Designing a nanobody against a bacterial carboxymuconolactone decarboxylase-like protein

Target, a carboxymuconolactone decarboxylase-like domain-containing protein: MQPGAPAGDTPPPQPPWLSVIEHRDPQFADSYLAMRERILKDGAIPAKYKLLIGMVTDAIAAHPDGVRTLADNARAAGATEPEVTEAVEVGYLYGGTAALVMGANAFGG

Starting nanobody, numbered sequentially along its chain: QVQLQESGGGLVQAGGSLRLSCAASGNKFSISLNGWYRQAPGKEREFVAAITDDGTTNYADSVKGRFTISRDNAKNTVYLQMNSLKPEDTAVYYCASLVTDYWGQGTQVTVSS

Backbone model:
Amino acid sequence: MQPGAPAGDTPPPQPPWLSVIEHRDPQFADSYLAMRERILKDGAIPAKYKLLIGMVTDAIAAHPDGVRTLADNARAAGATEPEVTEAVEVGYLYGGTAALVMGANAFGG
Amino acid sequence: QVQLQESGGGLVQAGGSLRLSCAASGNKFSISLNGWYRQAPGKEREFVAAITDDGTTNYADSVKGRFTISRDNAKNTVYLQMNSLKPEDTAVYYCASLVTDYWGQGTQVTVSS
């Protein structure tokens, strides 16, 4: 089961890569989670737009699952379809056609 | 470590009500940006409701007016009050963090006609 969404099967309780890191250094994993929440929660920039910034970053980095997940979380936090679309277009302007192809993962398939 | 735990699922007759809870374990994890999702057998998981840090709520059209998401920061718990339940609400309900991508294990809700 794939991709970009919190998929069709039972989701793991946390991302698998984080489980790997947590096993080796649980204190580091705790610090990472606290920092991630501090960065992404509502602040000077609403969380929905920080999640779209993350989506664009993942599109440029060619992480299609991250693009879908962050777009969906941005929508849940209140981002509108035009806002998601414009964020994908910004990714194209700075990341080129490859980022646009990855950005398409923000939409269902 | 397991971060989110759902509870409150069960069997209920159509028209009934149920309240789901999602508790974050540990003090290093906030439940301030959380959502509920559901997955019926053979269907894709779908968004149900979310609450943000400032208390703004967002709902799927299919549940708007019937479901209410709320948060108790002192208990580090998010709730989903489900009223006027219909058989099509039958699903496993998952709590998830909008910012860390953590998911609970799910709680079954079954609405009989």

All structures and binding outcomes here are computed predictions, with no measurements behind them.

1. Problem: The binder's Asn58, in CDR2, hydrogen-bonds to the backbone of target Ala76, and its CDR3 Thr100 rests on target Leu33. What does p.Asn58Ser/p.Thr100Ser do? Solution: It is predicted to impair binding. Ser58 keeps the backbone bond and Ser100 bonds to target Glu37, but the pose shifts and binder Lys28 loses its salt bridge to target Asp30. Losing threonine's methyl group may weaken the packing, though the substitutions are not separated.

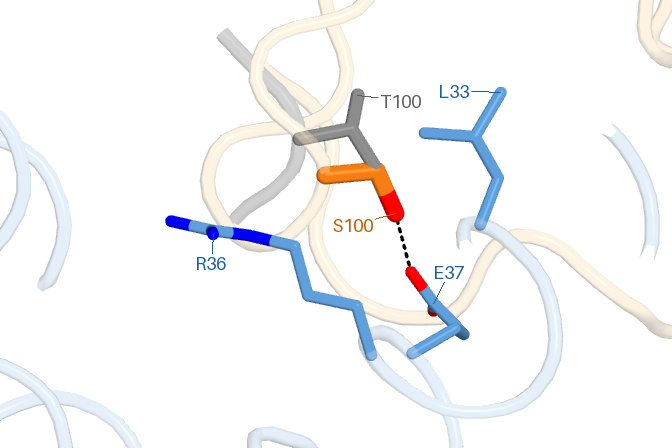
Close-up of p.Thr100Ser with target Leu33, Arg36 and Glu37, showing the old side chain in gray, the new in orange and target residues in blue. Only one of the repeated predictions is pictured each time, with dashes for its possible hydrogen bonds; only those that persist from model to model count as bonds in the text.

2. Problem: CDR3 Asp101 only grazes target Pro15, Thr69 and Asn73. How does p.Asp101Gly compare with the starting design? Solution: Predicted binding is essentially unchanged, so the starting design remains the current lead. Gly101 brushes target Pro13, Gln14 and Pro15, and the aspartate apparently contributed little.

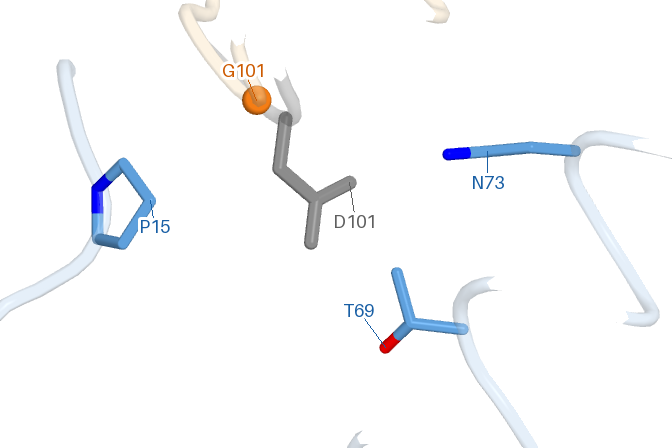
Close-up of p.Asp101Gly with target Pro15, Thr69 and Asn73.

3. Problem: CDR1 Ser30 hydrogen-bonds to target Glu37 through its backbone and side chain. What follows from p.Ser30Tyr? Solution: This candidate is predicted to bind better and becomes the current lead. Tyr30 makes only faint contact with Glu37, but binder Ser32 now bonds to that glutamate, binder Thr52 bonds to target Asp42, and binder Val99 packs against target Arg36. The gain may come from neighbors settling, since the ring's own contacts do not explain it.

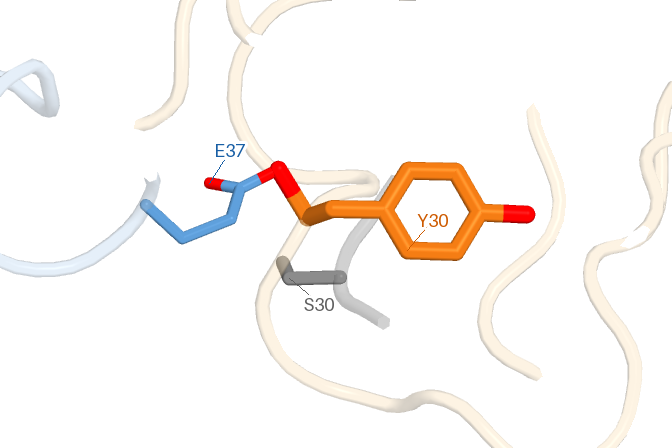
Close-up of p.Ser30Tyr with target Glu37.

4. Problem: CDR3 Val99 lies against target Arg36, Glu37 and Leu40, with a backbone bond to Arg36. Binder Asp101 now touches target Pro15 and bonds to target Asn73. How does p.Val99Ile/p.Asp101Gly fare? Solution: The pair is predicted to boost binding, and both are carried forward. Ile99 keeps valine's contacts, Gly101 gives up the Asn73 bond, and binder Tyr30 settles onto target Leu33. Isoleucine's extra carbon may fill the site better; glycine alone was neutral, although in an earlier background.

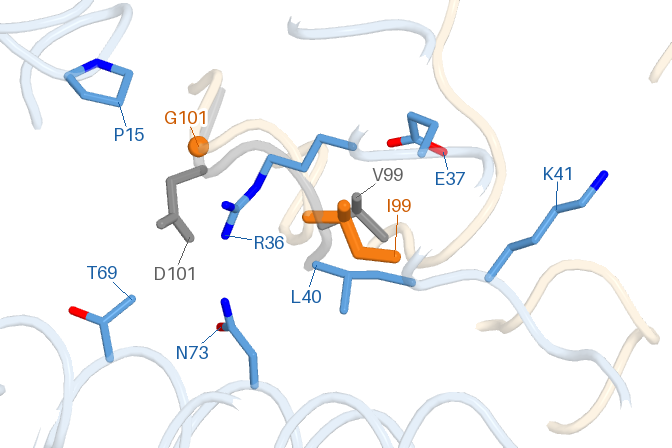
Close-up of p.Val99Ile/p.Asp101Gly with target Pro15, Arg36, Glu37, Leu40, Lys41, Thr69 and Asn73.

5. Problem: Binder Asn58 bonds to the backbone of target Ala76, while binder Ile99 sits against target Arg36, Glu37 and Leu40. What is the effect of p.Asn58Phe/p.Ile99Asp? Solution: Predicted binding is greatly diminished, and no reliable pose emerges. Aspartate would put a negative charge beside Leu40 and Glu37, and phenylalanine cannot make a side-chain hydrogen bond. Either could be responsible.

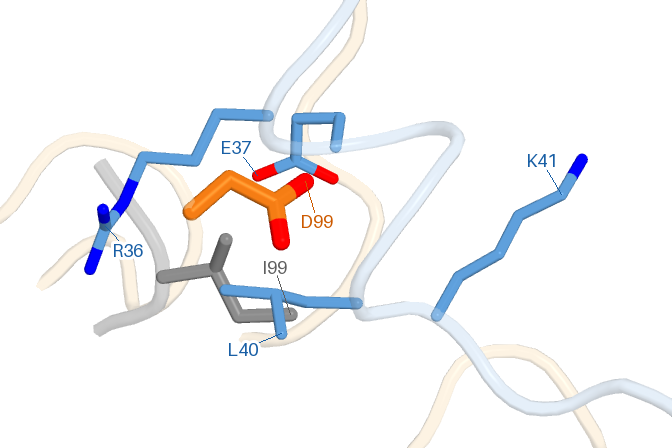
Close-up of p.Ile99Asp, laid onto the earlier design's pose, with target Arg36, Glu37, Leu40 and Lys41.

6. Problem: CDR2 Thr52 touches target Ala77, and binder Ile99 covers target Arg36, Glu37 and Leu40. What happens with p.Thr52Tyr/p.Ile99Val? Solution: The candidate is predicted to bind far worse and cannot be placed with confidence. Valine was compatible with a bound pose in earlier designs, so suspicion falls on tyrosine, which may be too bulky beside Ala77.

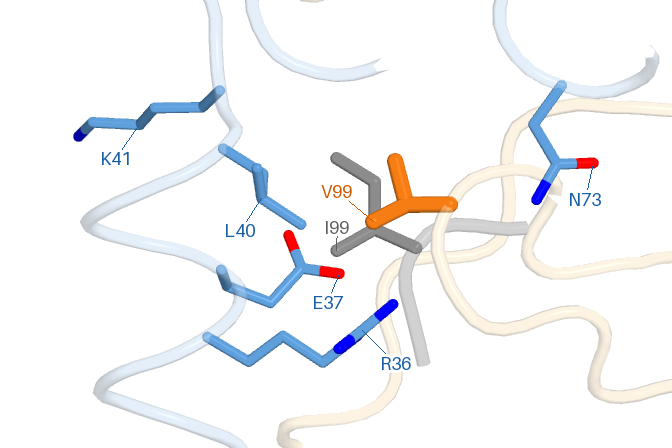
Close-up of p.Ile99Val, laid onto the earlier design's pose, with target Arg36, Glu37, Leu40, Lys41 and Asn73.

7. Problem: In CDR2, Thr52 meets target Ala77 and Asp54 lies near the like-charged target Asp42. What does p.Thr52Glu/p.Asp54Glu bring? Solution: It is predicted to impair binding severely, leaving no trustworthy pose. The loop already carries aspartates at 53 and 54, so adding charge and length plausibly increases repulsion from Asp42.

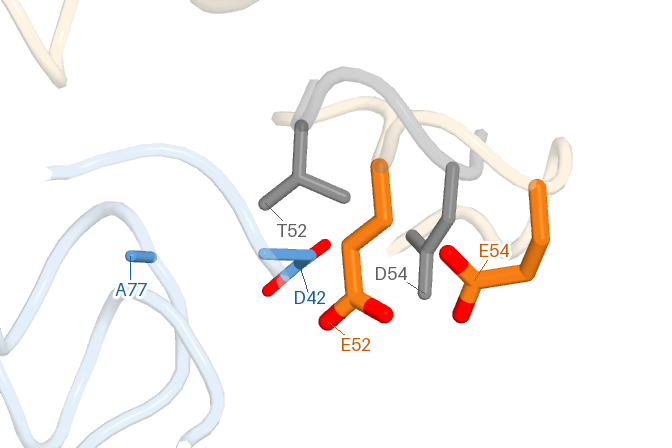
Close-up of p.Thr52Glu/p.Asp54Glu with target Asp42 and Ala77.

8. Problem: The binder's CDR1 Leu33 packs against target Asn73 and Ala77, and its CDR3 Tyr102 against target Gln14, Leu18 and Leu33. How does p.Leu33Glu/p.Tyr102His compare? Solution: Much worse binding is predicted, with a shifted pose. Glu33 moves to target Lys41 and Ala47 and bonds to the backbone of target Asp42, close to its negative charge. His102 bonds to target Glu22 but leaves Gln14 and Leu18. The new polar bonds probably fail to repay the lost packing.

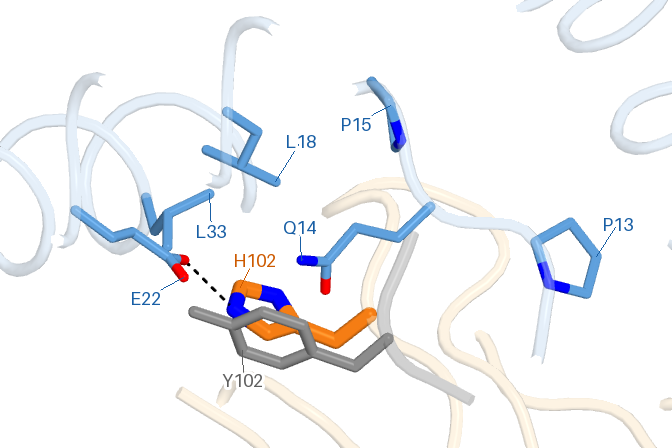
Close-up of p.Tyr102His with target Pro13, Gln14, Pro15, Leu18, Glu22 and Leu33.

9. Problem: Binder Asn58 hydrogen-bonds to the backbone of target Ala76. What does p.Asn58Tyr do on its own? Solution: It is predicted to diminish binding sharply. Tyr58 bonds to the backbone of target Ala77 and packs against Ala77 and Gly78. However, binder Thr52 loses Ala77, binder Thr100 loses target Glu37, and the salt bridge from binder Lys28 to target Asp30 breaks. The ring seems to make room for itself at the expense of other contacts.

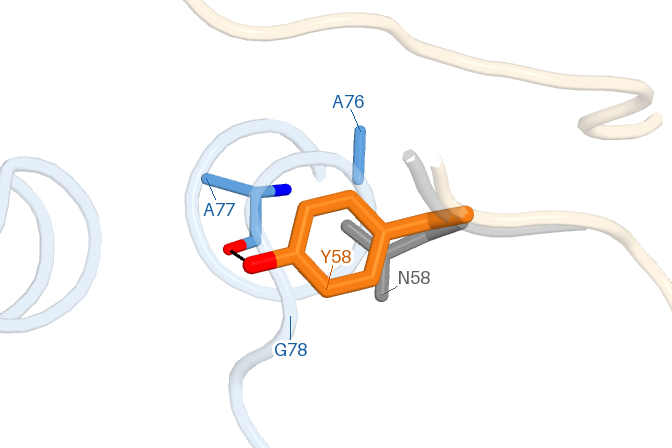
Close-up of p.Asn58Tyr with target Ala76, Ala77 and Gly78.

10. Problem: Binder Leu33 contacts target Asn73 and Ala77, and binder Ile99 contacts target Arg36, Glu37 and Leu40. What comes of p.Leu33Phe/p.Ile99Glu? Solution: The candidate is predicted to bind much worse, with no dependable pose. As with aspartate, an acid at 99 may suit this partly nonpolar site poorly, but phenylalanine could also crowd position 33.

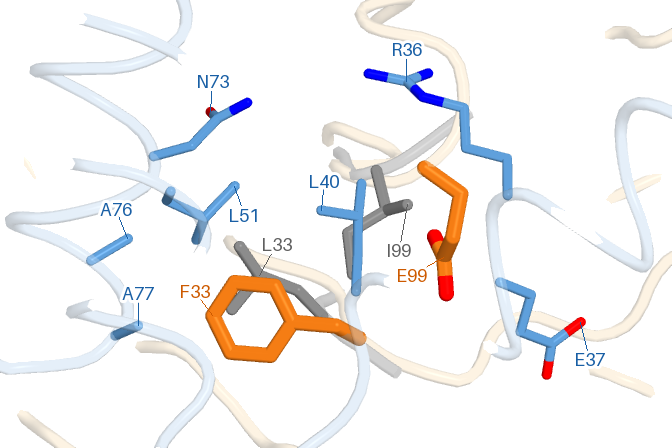
Close-up of p.Leu33Phe/p.Ile99Glu with target Arg36, Glu37, Leu40, Leu51, Asn73, Ala76 and Ala77.

11. Problem: CDR1 Ser32 bonds to target Glu37 and touches target Lys41. CDR3 Leu98 lies against target Asn73 and bonds to it through the backbone. How does p.Ser32Asp/p.Leu98Thr fare? Solution: The pair is predicted to impair binding heavily, and the pose becomes uncertain. Asp32 would face the like-charged Glu37, while threonine offers less nonpolar surface than leucine. Their shares of the loss are unknown.

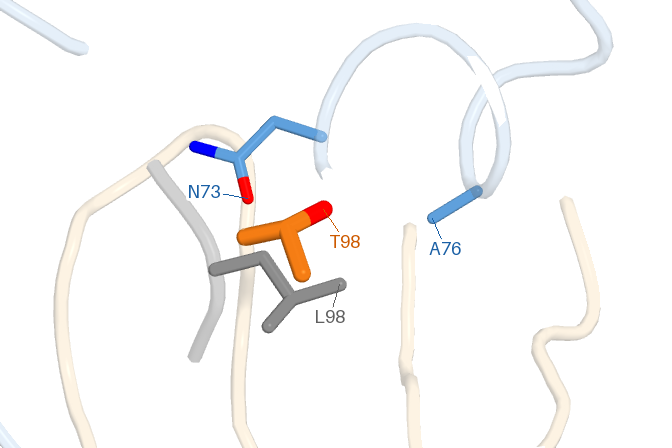
Close-up of p.Leu98Thr with target Asn73 and Ala76.

12. Problem: Binder Ser32 bonds to target Glu37 through its backbone and hydroxyl, and CDR2 Asp53 sits near target Asp42. What is the result of p.Ser32Ala/p.Asp53Ser? Solution: It is predicted to improve binding, and this candidate becomes the current lead. Ala32 retains the backbone bond and the contact with target Lys41, while Ser53 hydrogen-bonds to the side chain and backbone of Asp42. Binder Lys28 gains a salt bridge to target Glu22, and binder Ile99 reaches target Leu51. Replacing repulsion with hydrogen bonding is a likely reason, though neither substitution is tested alone.

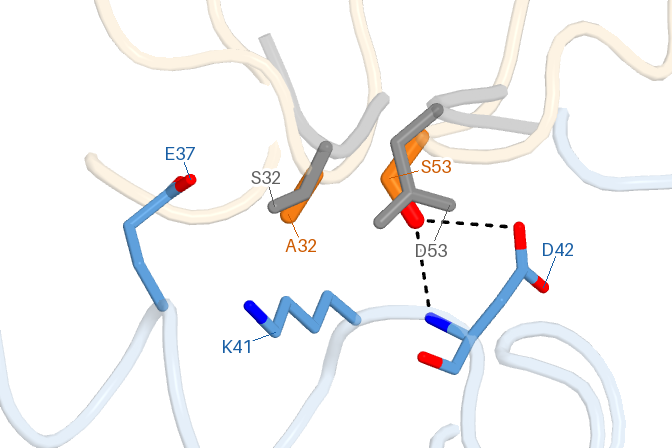
Close-up of p.Ser32Ala/p.Asp53Ser with target Glu37, Lys41 and Asp42.

13. Problem: Binder Leu33 now rests on target Asn73, Ala76 and Ala77, and binder Ile99 on target Arg36, Glu37, Leu40 and Leu51. What does p.Leu33Pro/p.Ile99Leu do? Solution: Far worse binding is predicted, without a credible pose. Proline restricts the backbone and may distort CDR1 where it meets Glu37. Leucine's different branching could also matter at 99.

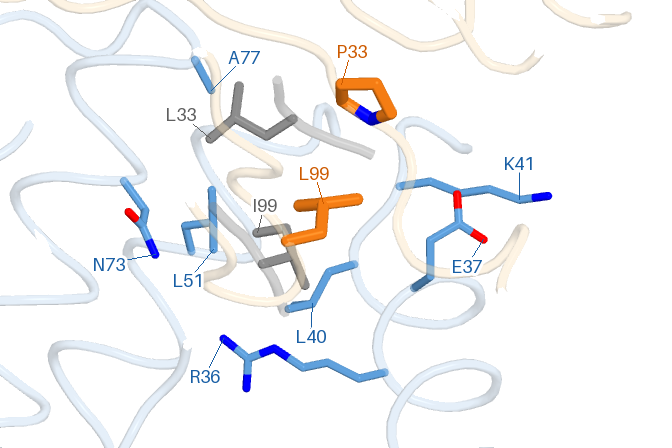
Close-up of p.Leu33Pro/p.Ile99Leu with target Arg36, Glu37, Leu40, Lys41, Leu51, Asn73 and Ala77.

14. Problem: Binder Tyr30 covers target Leu33 and Glu37. Binder Asn58 now bonds to the backbone of target Arg75 and touches target Gly78. What follows from p.Tyr30Val/p.Asn58Ser? Solution: The pair is predicted to diminish binding greatly. Val30 touches only Glu37, Ser58 bonds instead to the backbone of target Ala76 and Gly78, and binder Lys28 loses target Glu22. The shorter side chains may lack the reach of the old ones.

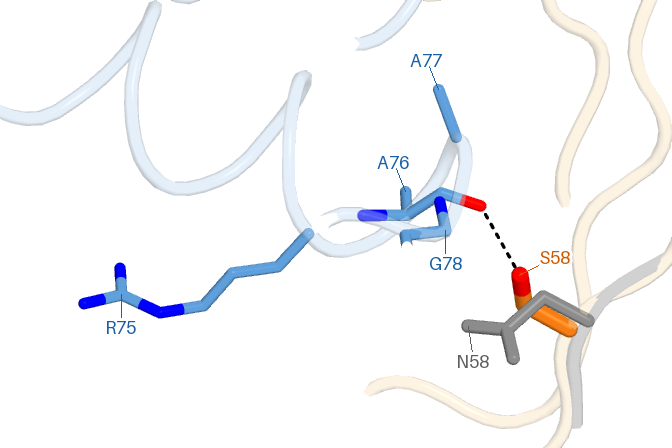
Close-up of p.Asn58Ser with target Arg75, Ala76, Ala77 and Gly78.

15. Problem: Binder Tyr102 packs against target Gln14 and Leu33. How does p.Tyr102Arg compare with the current lead? Solution: It is predicted to bind worse. Arg102 bonds to Gln14 and forms a salt bridge with target Glu22, but the pose shifts, binder Lys28 loses Glu22, and binder Tyr30 leaves target Leu33. Arginine appears merely to take over an existing salt bridge while sacrificing aromatic packing.

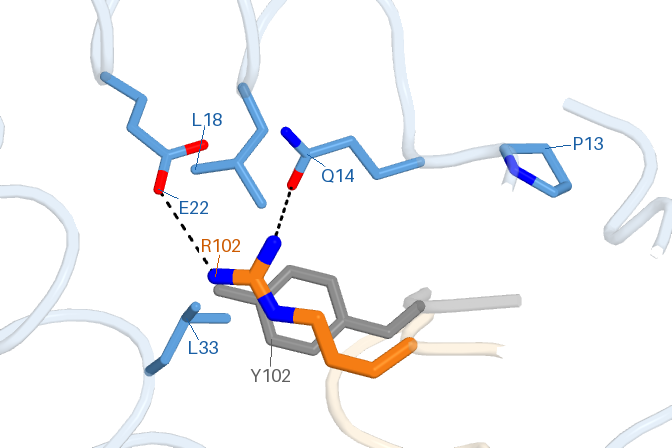
Close-up of p.Tyr102Arg with target Pro13, Gln14, Leu18, Glu22 and Leu33.

16. Problem: Binder Asp54 lies against target Asp42 and bonds to it through the backbone despite their like charges, while binder Asn58 contacts target Arg75 and Gly78. What happens with p.Asp54Gly/p.Asn58Thr? Solution: The change is predicted to impair binding. Gly54 keeps the backbone bond but loses the packing, Thr58 moves to target Ala76, and binder Lys28 again parts from target Glu22. Any relief from repulsion seems outweighed by lost contact.

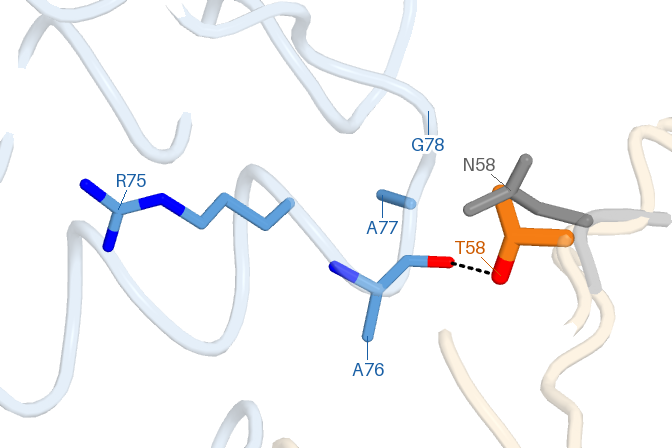
Close-up of p.Asn58Thr with target Arg75, Ala76, Ala77 and Gly78.

17. Problem: Binder Leu33 sits on target Asn73, Ala76 and Ala77, and binder Asp54 against target Asp42. What is the effect of p.Leu33Gln/p.Asp54Ser? Solution: Binding is predicted to be much worse. Ser54 adds a hydrogen bond to Asp42, but Gln33 turns toward target Lys41 and the Asp42 backbone, and binder Ile31 and Ala32 lose their backbone bonds to target Glu37. Glutamine may pull CDR1 out of place, masking any benefit from serine.

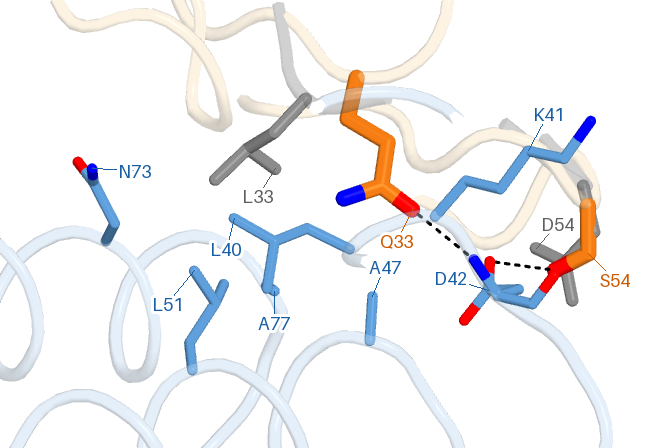
Close-up of p.Leu33Gln/p.Asp54Ser with target Leu40, Lys41, Asp42, Ala47, Leu51, Asn73 and Ala77.

18. Problem: Binder Tyr30 packs against target Leu33 and Glu37. What does p.Tyr30His do? Solution: It is predicted to diminish binding. His30 hydrogen-bonds to Glu37 but gives up the packing. Binder Ile31 and Ala32 lose their backbone bonds to Glu37, and Ala32 leaves target Lys41. As with serine at 30, bonding directly to the glutamate seems less useful than letting the neighboring residues do so.

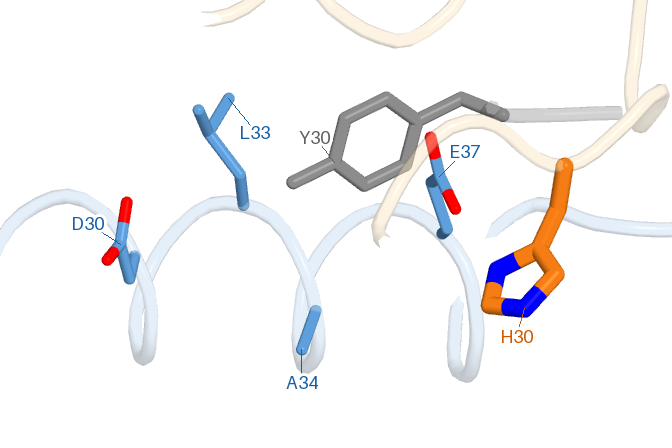
Close-up of p.Tyr30His with target Asp30, Leu33, Ala34 and Glu37.

The best design overall is candidate 12, carrying p.Ser30Tyr/p.Ser32Ala/p.Asp53Ser/p.Val99Ile/p.Asp101Gly. It is predicted to bind far better than the starting nanobody, with a confidently modelled interface.

Final sequence: QVQLQESGGGLVQAGGSLRLSCAASGNKFYIALNGWYRQAPGKEREFVAAITSDGTTNYADSVKGRFTISRDNAKNTVYLQMNSLKPEDTAVYYCASLITGYWGQGTQVTVSS

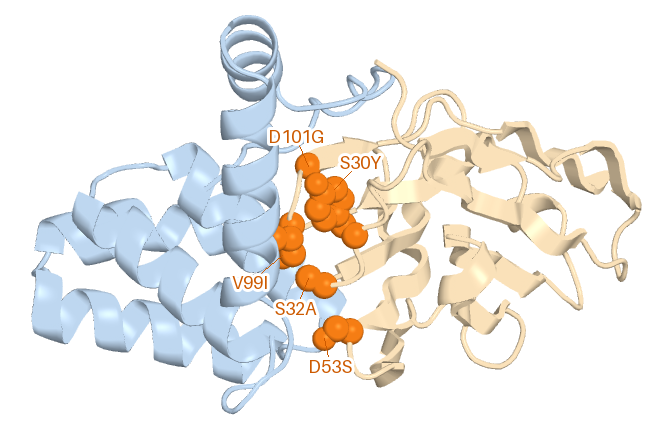
The whole final complex, with the target in pale blue, the binder in pale orange and side chains that differ from the start as orange spheres.

Against this target, the predictions favor nonpolar packing along its helices. That means binder Ile99 against target Arg36, Glu37, Leu40 and Leu51, binder Tyr30, Thr100 and Tyr102 around target Leu33, and binder Leu33 against target Asn73, Ala76 and Ala77. Framework residues Arg45, Tyr94 and Trp103 also hold the target's proline-rich N-terminal stretch, although they are never varied.

For polar contacts, the predictions favor a small residue at binder position 32, with the CDR1 backbone bonding to target Glu37. They also favor binder Thr52 and Ser53 as small, neutral partners for target Asp42, binder Asn58 at the backbone of target Arg75, and binder Lys28 paired with target Glu22 and Asp30. Position 101 needs no side chain.

They disfavor new acids near target Glu37 or Asp42, large rings at binder positions 52 and 58, polar residues or proline at binder position 33, and trading tyrosine packing for a hydrogen bond or salt bridge. Most of these warnings rest on paired substitutions; those against Tyr58, Arg102 and His30 are the firmest, because each is tested alone.